# Side-chain replacements in a minibinder against a bacterial cupin domain-containing protein

The target was a bacterial cupin domain-containing protein.

Target sequence: MAGIETGGFDAPDESRTPERSKIDIVRMGSTTAARFSFQPGWKWSECIKPVAGTDSCQARHVGVVQSGRLHVTHEDGTEAEVGPGNAYVIEPGHDAWVVGDEDYVAFEFETRSVEDYAKGS

Starting binder sequence: QNYSDREMYENAKIVGPIMKKYAKDKGLKHISNAAFIKSMSDKDKLEFARWAHKNYPKEIAKTGMSEKELADFLDKMLDYAQHLHV

In silico complex, binder last:
Amino acid sequence: MAGIETGGFDAPDESRTPERSKIDIVRMGSTTAARFSFQPGWKWSECIKPVAGTDSCQARHVGVVQSGRLHVTHEDGTEAEVGPGNAYVIEPGHDAWVVGDEDYVAFEFETRSVEDYAKGS
Amino acid sequence: QNYSDREMYENAKIVGPIMKKYAKDKGLKHISNAAFIKSMSDKDKLEFARWAHKNYPKEIAKTGMSEKELADFLDKMLDYAQHLHV
Repeated sequence: MAGIETGGFDAPDESRTPERSKIDIVRMGSTTAARFSFQPGWKWSECIKPVAGTDSCQARHVGVVQSGRLHVTHEDGTEAEVGPGNAYVIEPGHDAWVVGDEDYVAFEFETRSVEDYAKGS
Repeated sequence: QNYSDREMYENAKIVGPIMKKYAKDKGLKHISNAAFIKSMSDKDKLEFARWAHKNYPKEIAKTGMSEKELADFLDKMLDYAQHLHV
């Protein structure tokens, strides 16, 4: 196993630009890092839902906010707002929107080794 | 047919809502597009594509896709959504 793997969000392995969005992905073996950049007026159900194929976001998010603010609603009835320096876990089944006039920037990480799940065998 | 990231987004933005209308026409107005696509056979996808061309010709014309290309696009649209991570 290589002891060190790195990548940069200015030269990402993948980049997506849905409406008012930039999503930069860096892959480091079993770990994926993402930088999300959302402009003012961004809302998942308006900007992403048309291309997501689901009624609500079904991704699980674990990350930290660099700048801007995001309001999040969950199908379980909970809500939260996150801002600079806040860490978060957002479970599948949510919607979200940028609050205010600043771009929202956050970083997320996911490691697949924990997600090498046993299939119903 | 390979689509650029911008083409994928713009085409999915047109096709996604049309698929919602198709699900509603079939009495499945609460099914997500992802769940609906996963349930469709190749024949079902082509049936959708023909319906979309007939009922939304101006919108589908903006994509430039034939019926076959639109049917094939549904799996690409699902895959694109799974790699957004948003």

All structures here were predicted, and each effect on binding was judged by scoring the modelled interface, with nothing measured.

## Tyr9 to Glu

Replacing binder Tyr9 with Glu lowered computed binding relative to the starting design, which remained the template, the best design so far. From helix 1, the tyrosine had rested against target Pro18, Glu19 and Val51 and hydrogen-bonded to the backbone of Cys47. The mutant could not be placed reliably. Glutamate probably suited the site poorly because it removed the ring and brought a negative charge toward target Glu19.

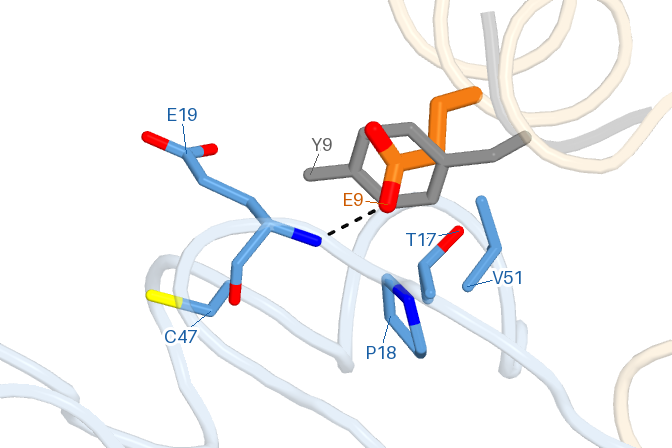
Binder Tyr9 (gray) to Glu (orange), with target residues including Pro18, Glu19, Cys47 and Val51 in blue. These views use one predicted model apiece and draw its polar contacts as dashes; a bond that most other predictions lack is treated as absent in the text.

## Tyr80 to His

The Tyr80 to His mutant ranked worse than the template. Tyr80, in binder helix 5, had lain against target Arg16 and Val51. No dependable binding mode emerged for the mutant, but histidine's smaller, more polar ring may have covered that surface less well.

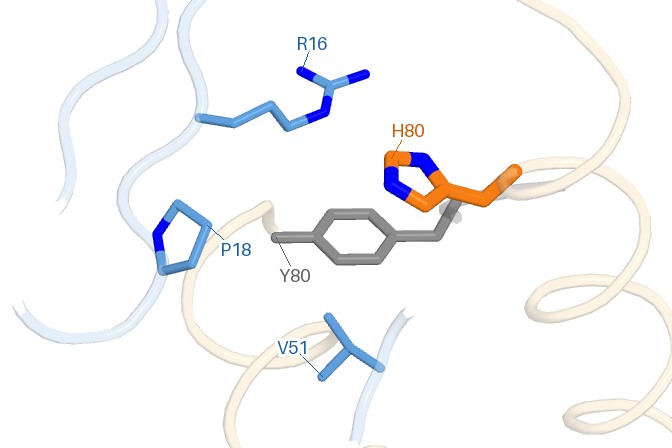
Tyr80 to His, overlaid on the template's pose, near target Arg16, Pro18 and Val51.

## Asp5 to Phe

Predicted affinity fell when Asp5 was changed to Phe. This helix 1 aspartate had touched target Arg16 and hydrogen-bonded to both the backbone and side chain of Thr17. The mutant's placement was uncertain, though a phenyl ring's inability to form those bonds offered a likely explanation.

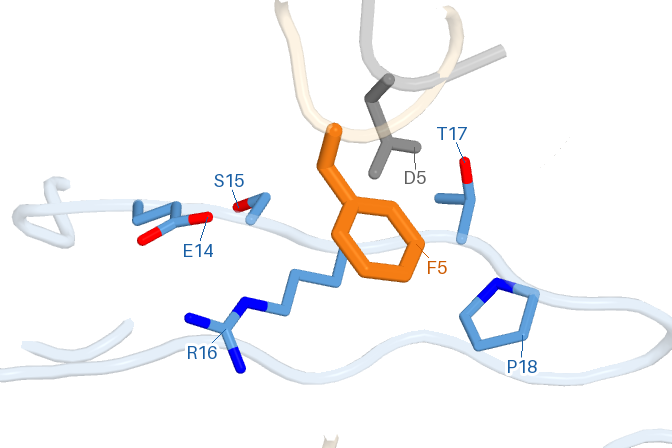
Asp5 to Phe beside the target stretch from Glu14 to Pro18.

## Ala12 to Thr

The calculation disfavored Ala12 to Thr. Alanine's methyl group, on helix 1, had sat against target Val51. The branched, partly polar threonine may have crowded this contact, although the modelled complex was too uncertain to confirm it.

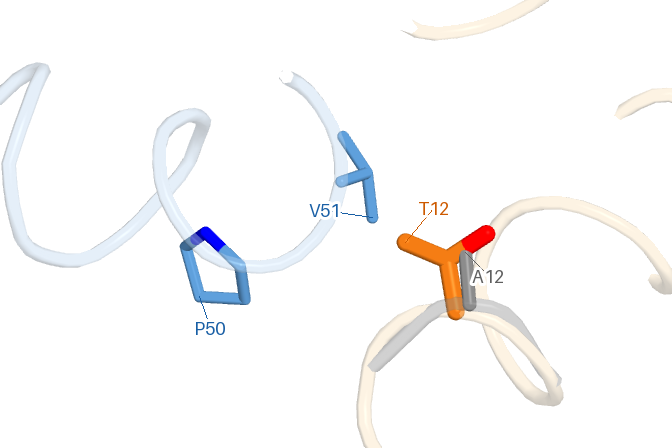
Ala12 to Thr, overlaid on the template's pose, near target Pro50 and Val51.

## Asp5 to Glu and Leu84 to Val

A mutant combining Asp5 to Glu with Leu84 to Val scored below the template. Both original residues had contacted target Arg16, with Leu84 reaching it from the binder's C-terminal loop. A longer acid might have misaligned the bonds to target Thr17, or valine might have been too short. With paired replacements and no trustworthy geometry, the cause stayed open.

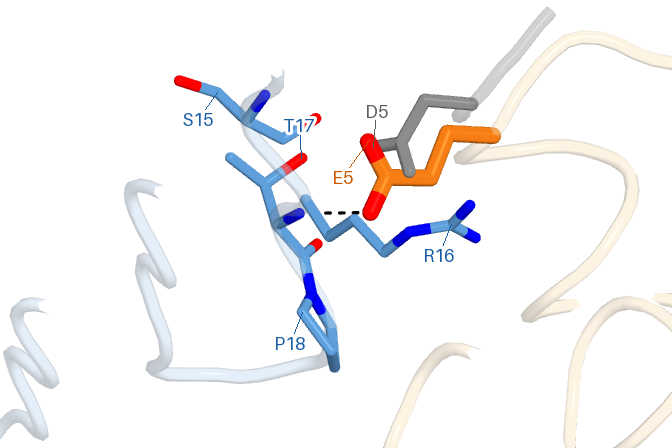
Asp5 to Glu with target Ser15, Arg16, Thr17 and Pro18.

## Lys20 to Arg

With Lys20 changed to Arg, computed binding went up sharply, and this mutant became the template. The helix 1 lysine had formed a salt bridge with target Asp55. Arginine instead lay against target Gly53 and hydrogen-bonded to its backbone, a role suited to its broad guanidinium group.

Other contacts shifted too. Binder Tyr9 and Pro17 gained packing against target Cys47 and Pro50, respectively. Binder Asn33 traded a bond to the target backbone at Gly53 for one at Val51, and binder Ala81 lost contact with target Ala52. The gain may therefore have reflected a resettling of the wider interface.

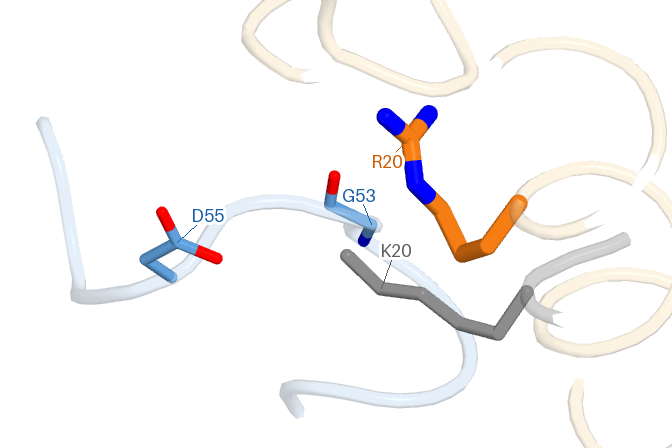
Lys20 to Arg with target Gly53 and Asp55.

## Val86 to Tyr

Val86 to Tyr ranked far worse than the new template. The binder's terminal valine had nestled among target Ile23, Phe36, Phe38 and Trp42, with its backbone hydrogen-bonded to Trp44. The prediction gave no reliable arrangement for the mutant. Tyrosine was plausibly too large for this hydrophobic pocket.

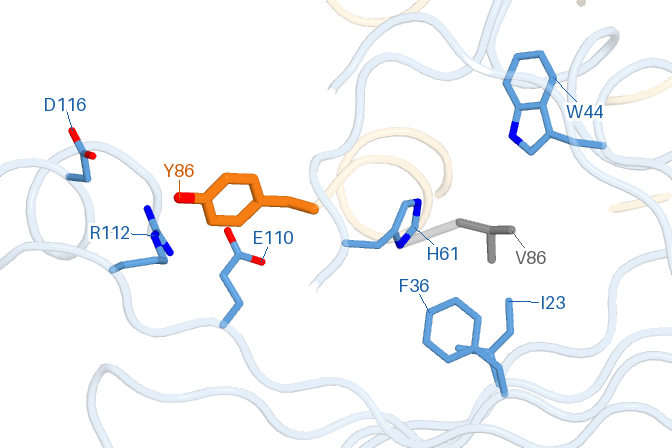
Val86 to Tyr, overlaid on the template's pose, with target residues including Ile23, Phe36, Trp44 and His61.

## Val86 to Glu

Changing Val86 to Glu made predicted affinity fall steeply. Again the binder could not be positioned with confidence. Burying a carboxylate among valine's nonpolar neighbors would be costly, so the two mutants together suggested a pocket selective for both size and hydrophobicity.

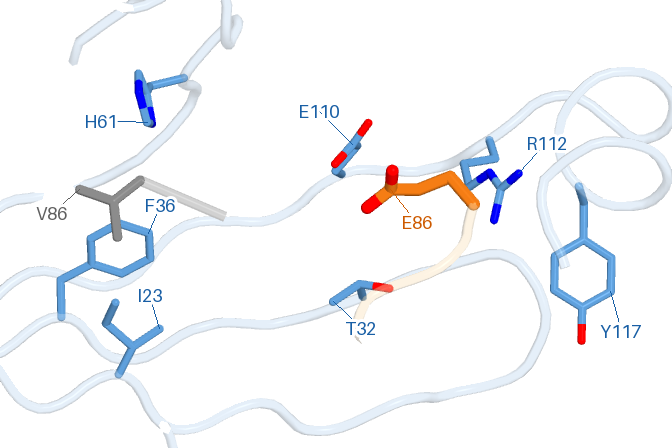
Val86 to Glu, overlaid on the template's pose, with target residues including Ile23, Phe36, Glu110 and Arg112.

## Leu84 to Trp

The Leu84 to Trp mutant scored far below the template. Tryptophan kept leucine's contacts with target Arg16, Pro18 and Ile48 and added Ile23. However, binder Asp5 lost its salt bridge with target Arg16, and binder His85 came away from target Ile25. The bulky indole seemed to gain its own contact at the expense of others.

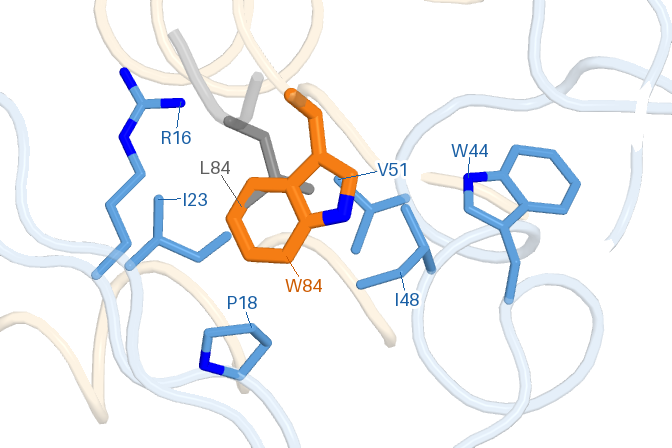
Leu84 to Trp with target residues including Arg16, Pro18, Ile23 and Ile48.

## Ala81 to Ile

Predicted affinity rose with Ala81 to Ile, and the replacement was carried forward. From helix 5, alanine had only grazed target Val51, whereas isoleucine reached far enough to pack against it. This nonpolar contact apparently outweighed the loss of binder Tyr80's contact with the same valine, and of hydrogen bonds from binder Arg20 to target Gly53 and binder Val86 to target Trp44.

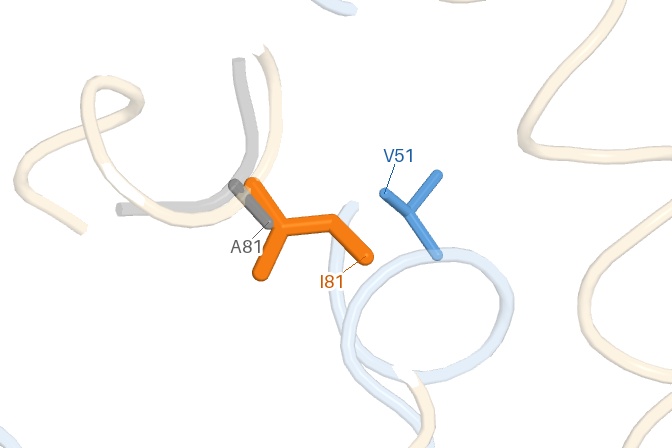
Ala81 to Ile beside target Val51.

## Asp5 to Val and Tyr9 to Asn

Together, Asp5 to Val and Tyr9 to Asn were strongly disfavored by the calculation. Valine touched target Thr17 but lacked aspartate's hydrogen bonds to it and the salt bridge with Arg16. Asparagine still met target Pro18 and bonded to the Thr17 backbone, but gave up tyrosine's contacts with Glu19, Cys47 and Val51. Either replacement could have loosened helix 1.

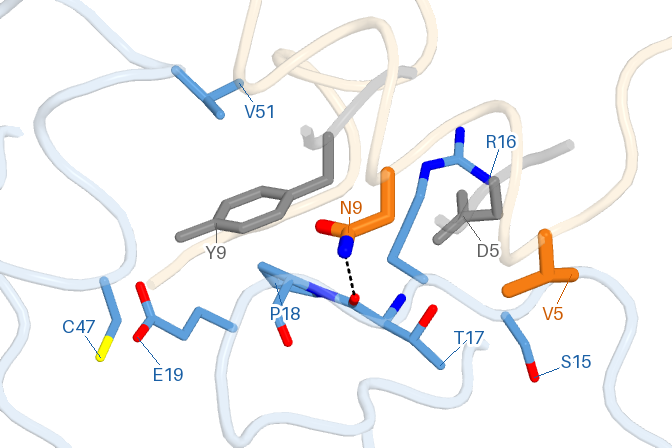
Asp5 to Val and Tyr9 to Asn with target Ser15 to Glu19, Cys47 and Val51.

## Ile81 to Gly

Computed binding went down sharply for Ile81 to Gly. Glycine hardly reached target Val51, and binder Asn33 exchanged its bonds to the target backbone at Val51 and Ala52 for one at Gly53. Isoleucine had now outranked both alanine and glycine, consistent with a need for nonpolar reach. Glycine may also have destabilized helix 5.

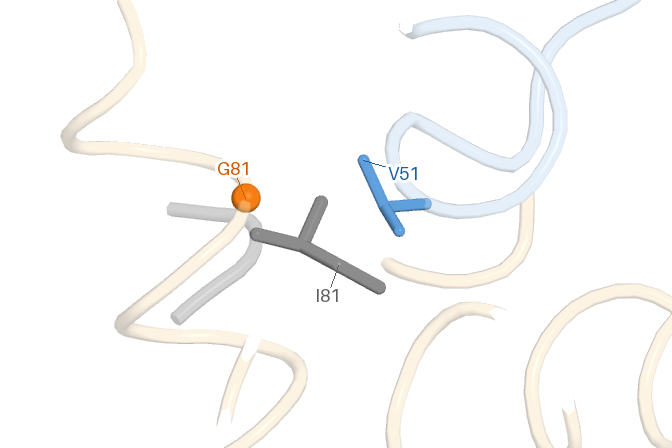
Ile81 to Gly beside target Val51.

## Ile31 to Asp and Leu78 to Tyr

The mutant carrying Ile31 to Asp and Leu78 to Tyr ranked better and became the template. In a binder loop, Ile31 had skimmed target Gly53, and aspartate only brushed Gly53 and Thr54. Position 78, in helix 5, made no consistent target contact in either form.

Elsewhere, binder Arg20 gained a salt bridge with target Asp55, binder His30 met target Gly53, and binder Asn33 bonded to the backbone of target Pro50. The benefit was probably indirect and could not be assigned to either replacement alone.

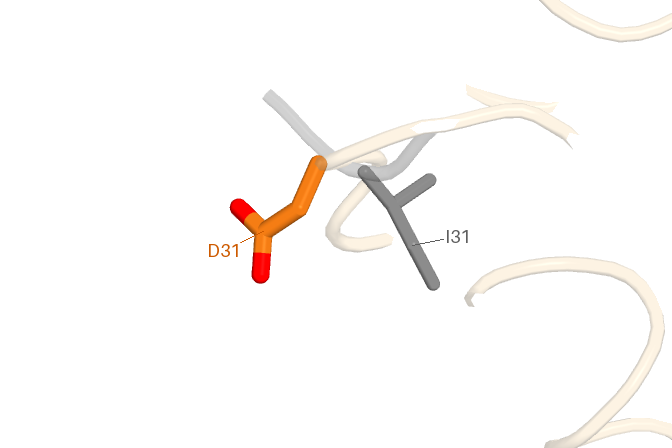
Ile31 to Asp, with no target residue near enough to be drawn.

## Asn33 to Leu

Asn33 to Leu scored far below this template. Leucine, in helix 2, lay against target Val51, Ala52 and Gly53 and retained the backbone-to-backbone bond with Ala52. It could not reproduce asparagine's side-chain hydrogen bonds to the backbone of target Pro50 and Val51, and binder His30 also lost contact with target Gly53. These backbone groups, at the end of a target helix, appeared to need a polar partner.

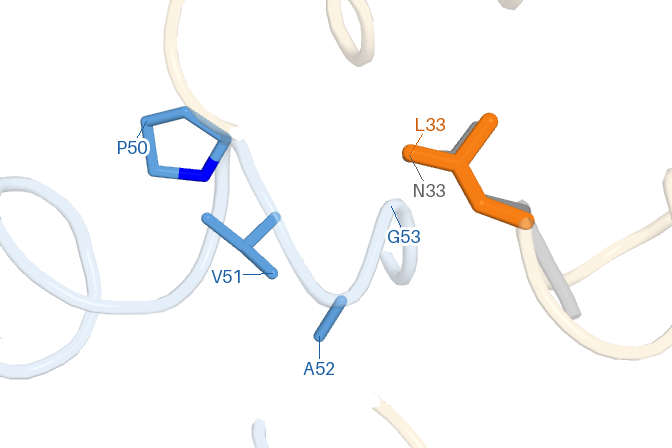
Asn33 to Leu with target Pro50, Val51, Ala52 and Gly53.

## Ala34 to Ile and Leu84 to Phe

Pairing Ala34 to Ile with Leu84 to Phe lowered predicted affinity. In helix 2, alanine had scarcely met target Ala52, while isoleucine contacted Glu115. Phenylalanine preserved leucine's contacts with target Arg16 and Ile48, adding Pro18 and a backbone-to-backbone bond with Val114. These added contacts did not explain the decline.

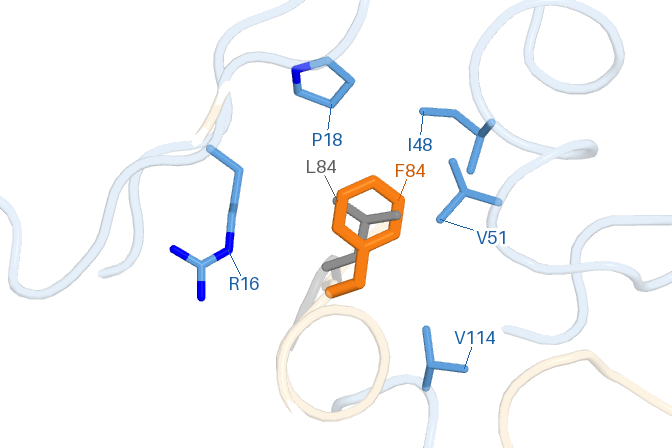
Leu84 to Phe with target Arg16, Pro18, Ile48, Val51 and Val114.

## Tyr9 to Trp and Tyr78 to Leu

Tyr9 to Trp, combined with the reversion of Tyr78 to Leu, ranked worse. Tryptophan covered the same target residues as tyrosine, plus Ile48, but lost the hydrogen bond to the Cys47 backbone. Binder Glu10 came close to the like-charged target Glu19, while binder Lys13 and Tyr80 lost contact with target Pro50 and Val51, respectively. Position 78 still had no lasting target contact, but its contribution could not be excluded.

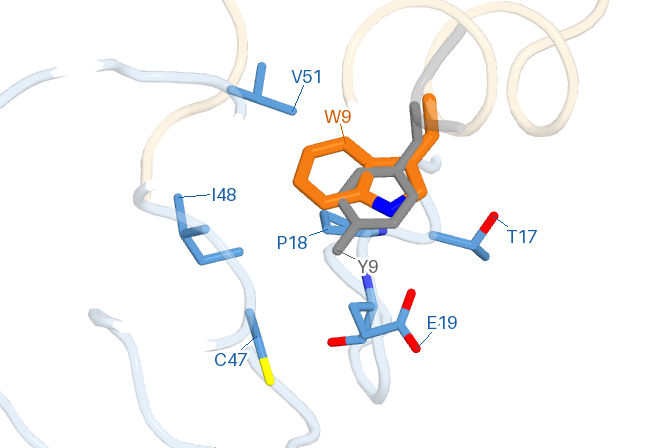
Tyr9 to Trp with target residues including Pro18, Glu19, Cys47, Ile48 and Val51.

## The resulting design

The best design overall carried Lys20 to Arg, Ile31 to Asp, Leu78 to Tyr and Ala81 to Ile. It ranked far better than the start, and its interface was predicted with confidence.

Final binder sequence: QNYSDREMYENAKIVGPIMRKYAKDKGLKHDSNAAFIKSMSDKDKLEFARWAHKNYPKEIAKTGMSEKELADFLDKMYDYIQHLHV

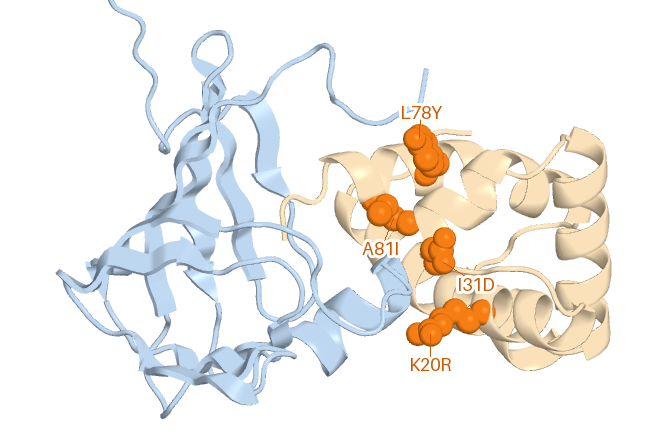
The final complex, with the target pale blue, the binder pale orange and the side chains that differ from the start as orange spheres.

## What this target wants from a binder

The predictions favored a nonpolar collar around target Val51, formed by binder Tyr9, Ala12, Tyr80 and Ile81. Tyrosine was preferred at 9 and 80, a small side chain at 12, and a larger aliphatic one at 81. At the binder's tail, the calculation favored Leu84 against target Arg16 and Ile48, and compact Val86 among target Ile23, Phe36 and Trp42.

Polar contacts flanked this core. The favored binder had a short acid at 5 for target Arg16 and Thr17, arginine at 20 for target Gly53 and Asp55, and asparagine at 33 for the target backbone at Pro50 and Val51. Binder Asp31 and Tyr78 were supported only as a pair.

The predictions argued against bulk or charge at binder position 86, tryptophan at 84, glycine at 81, and nonpolar side chains at 5 or 33. Larger side chains that touched more of the target could still rank worse, particularly when existing hydrogen bonds or salt bridges were lost.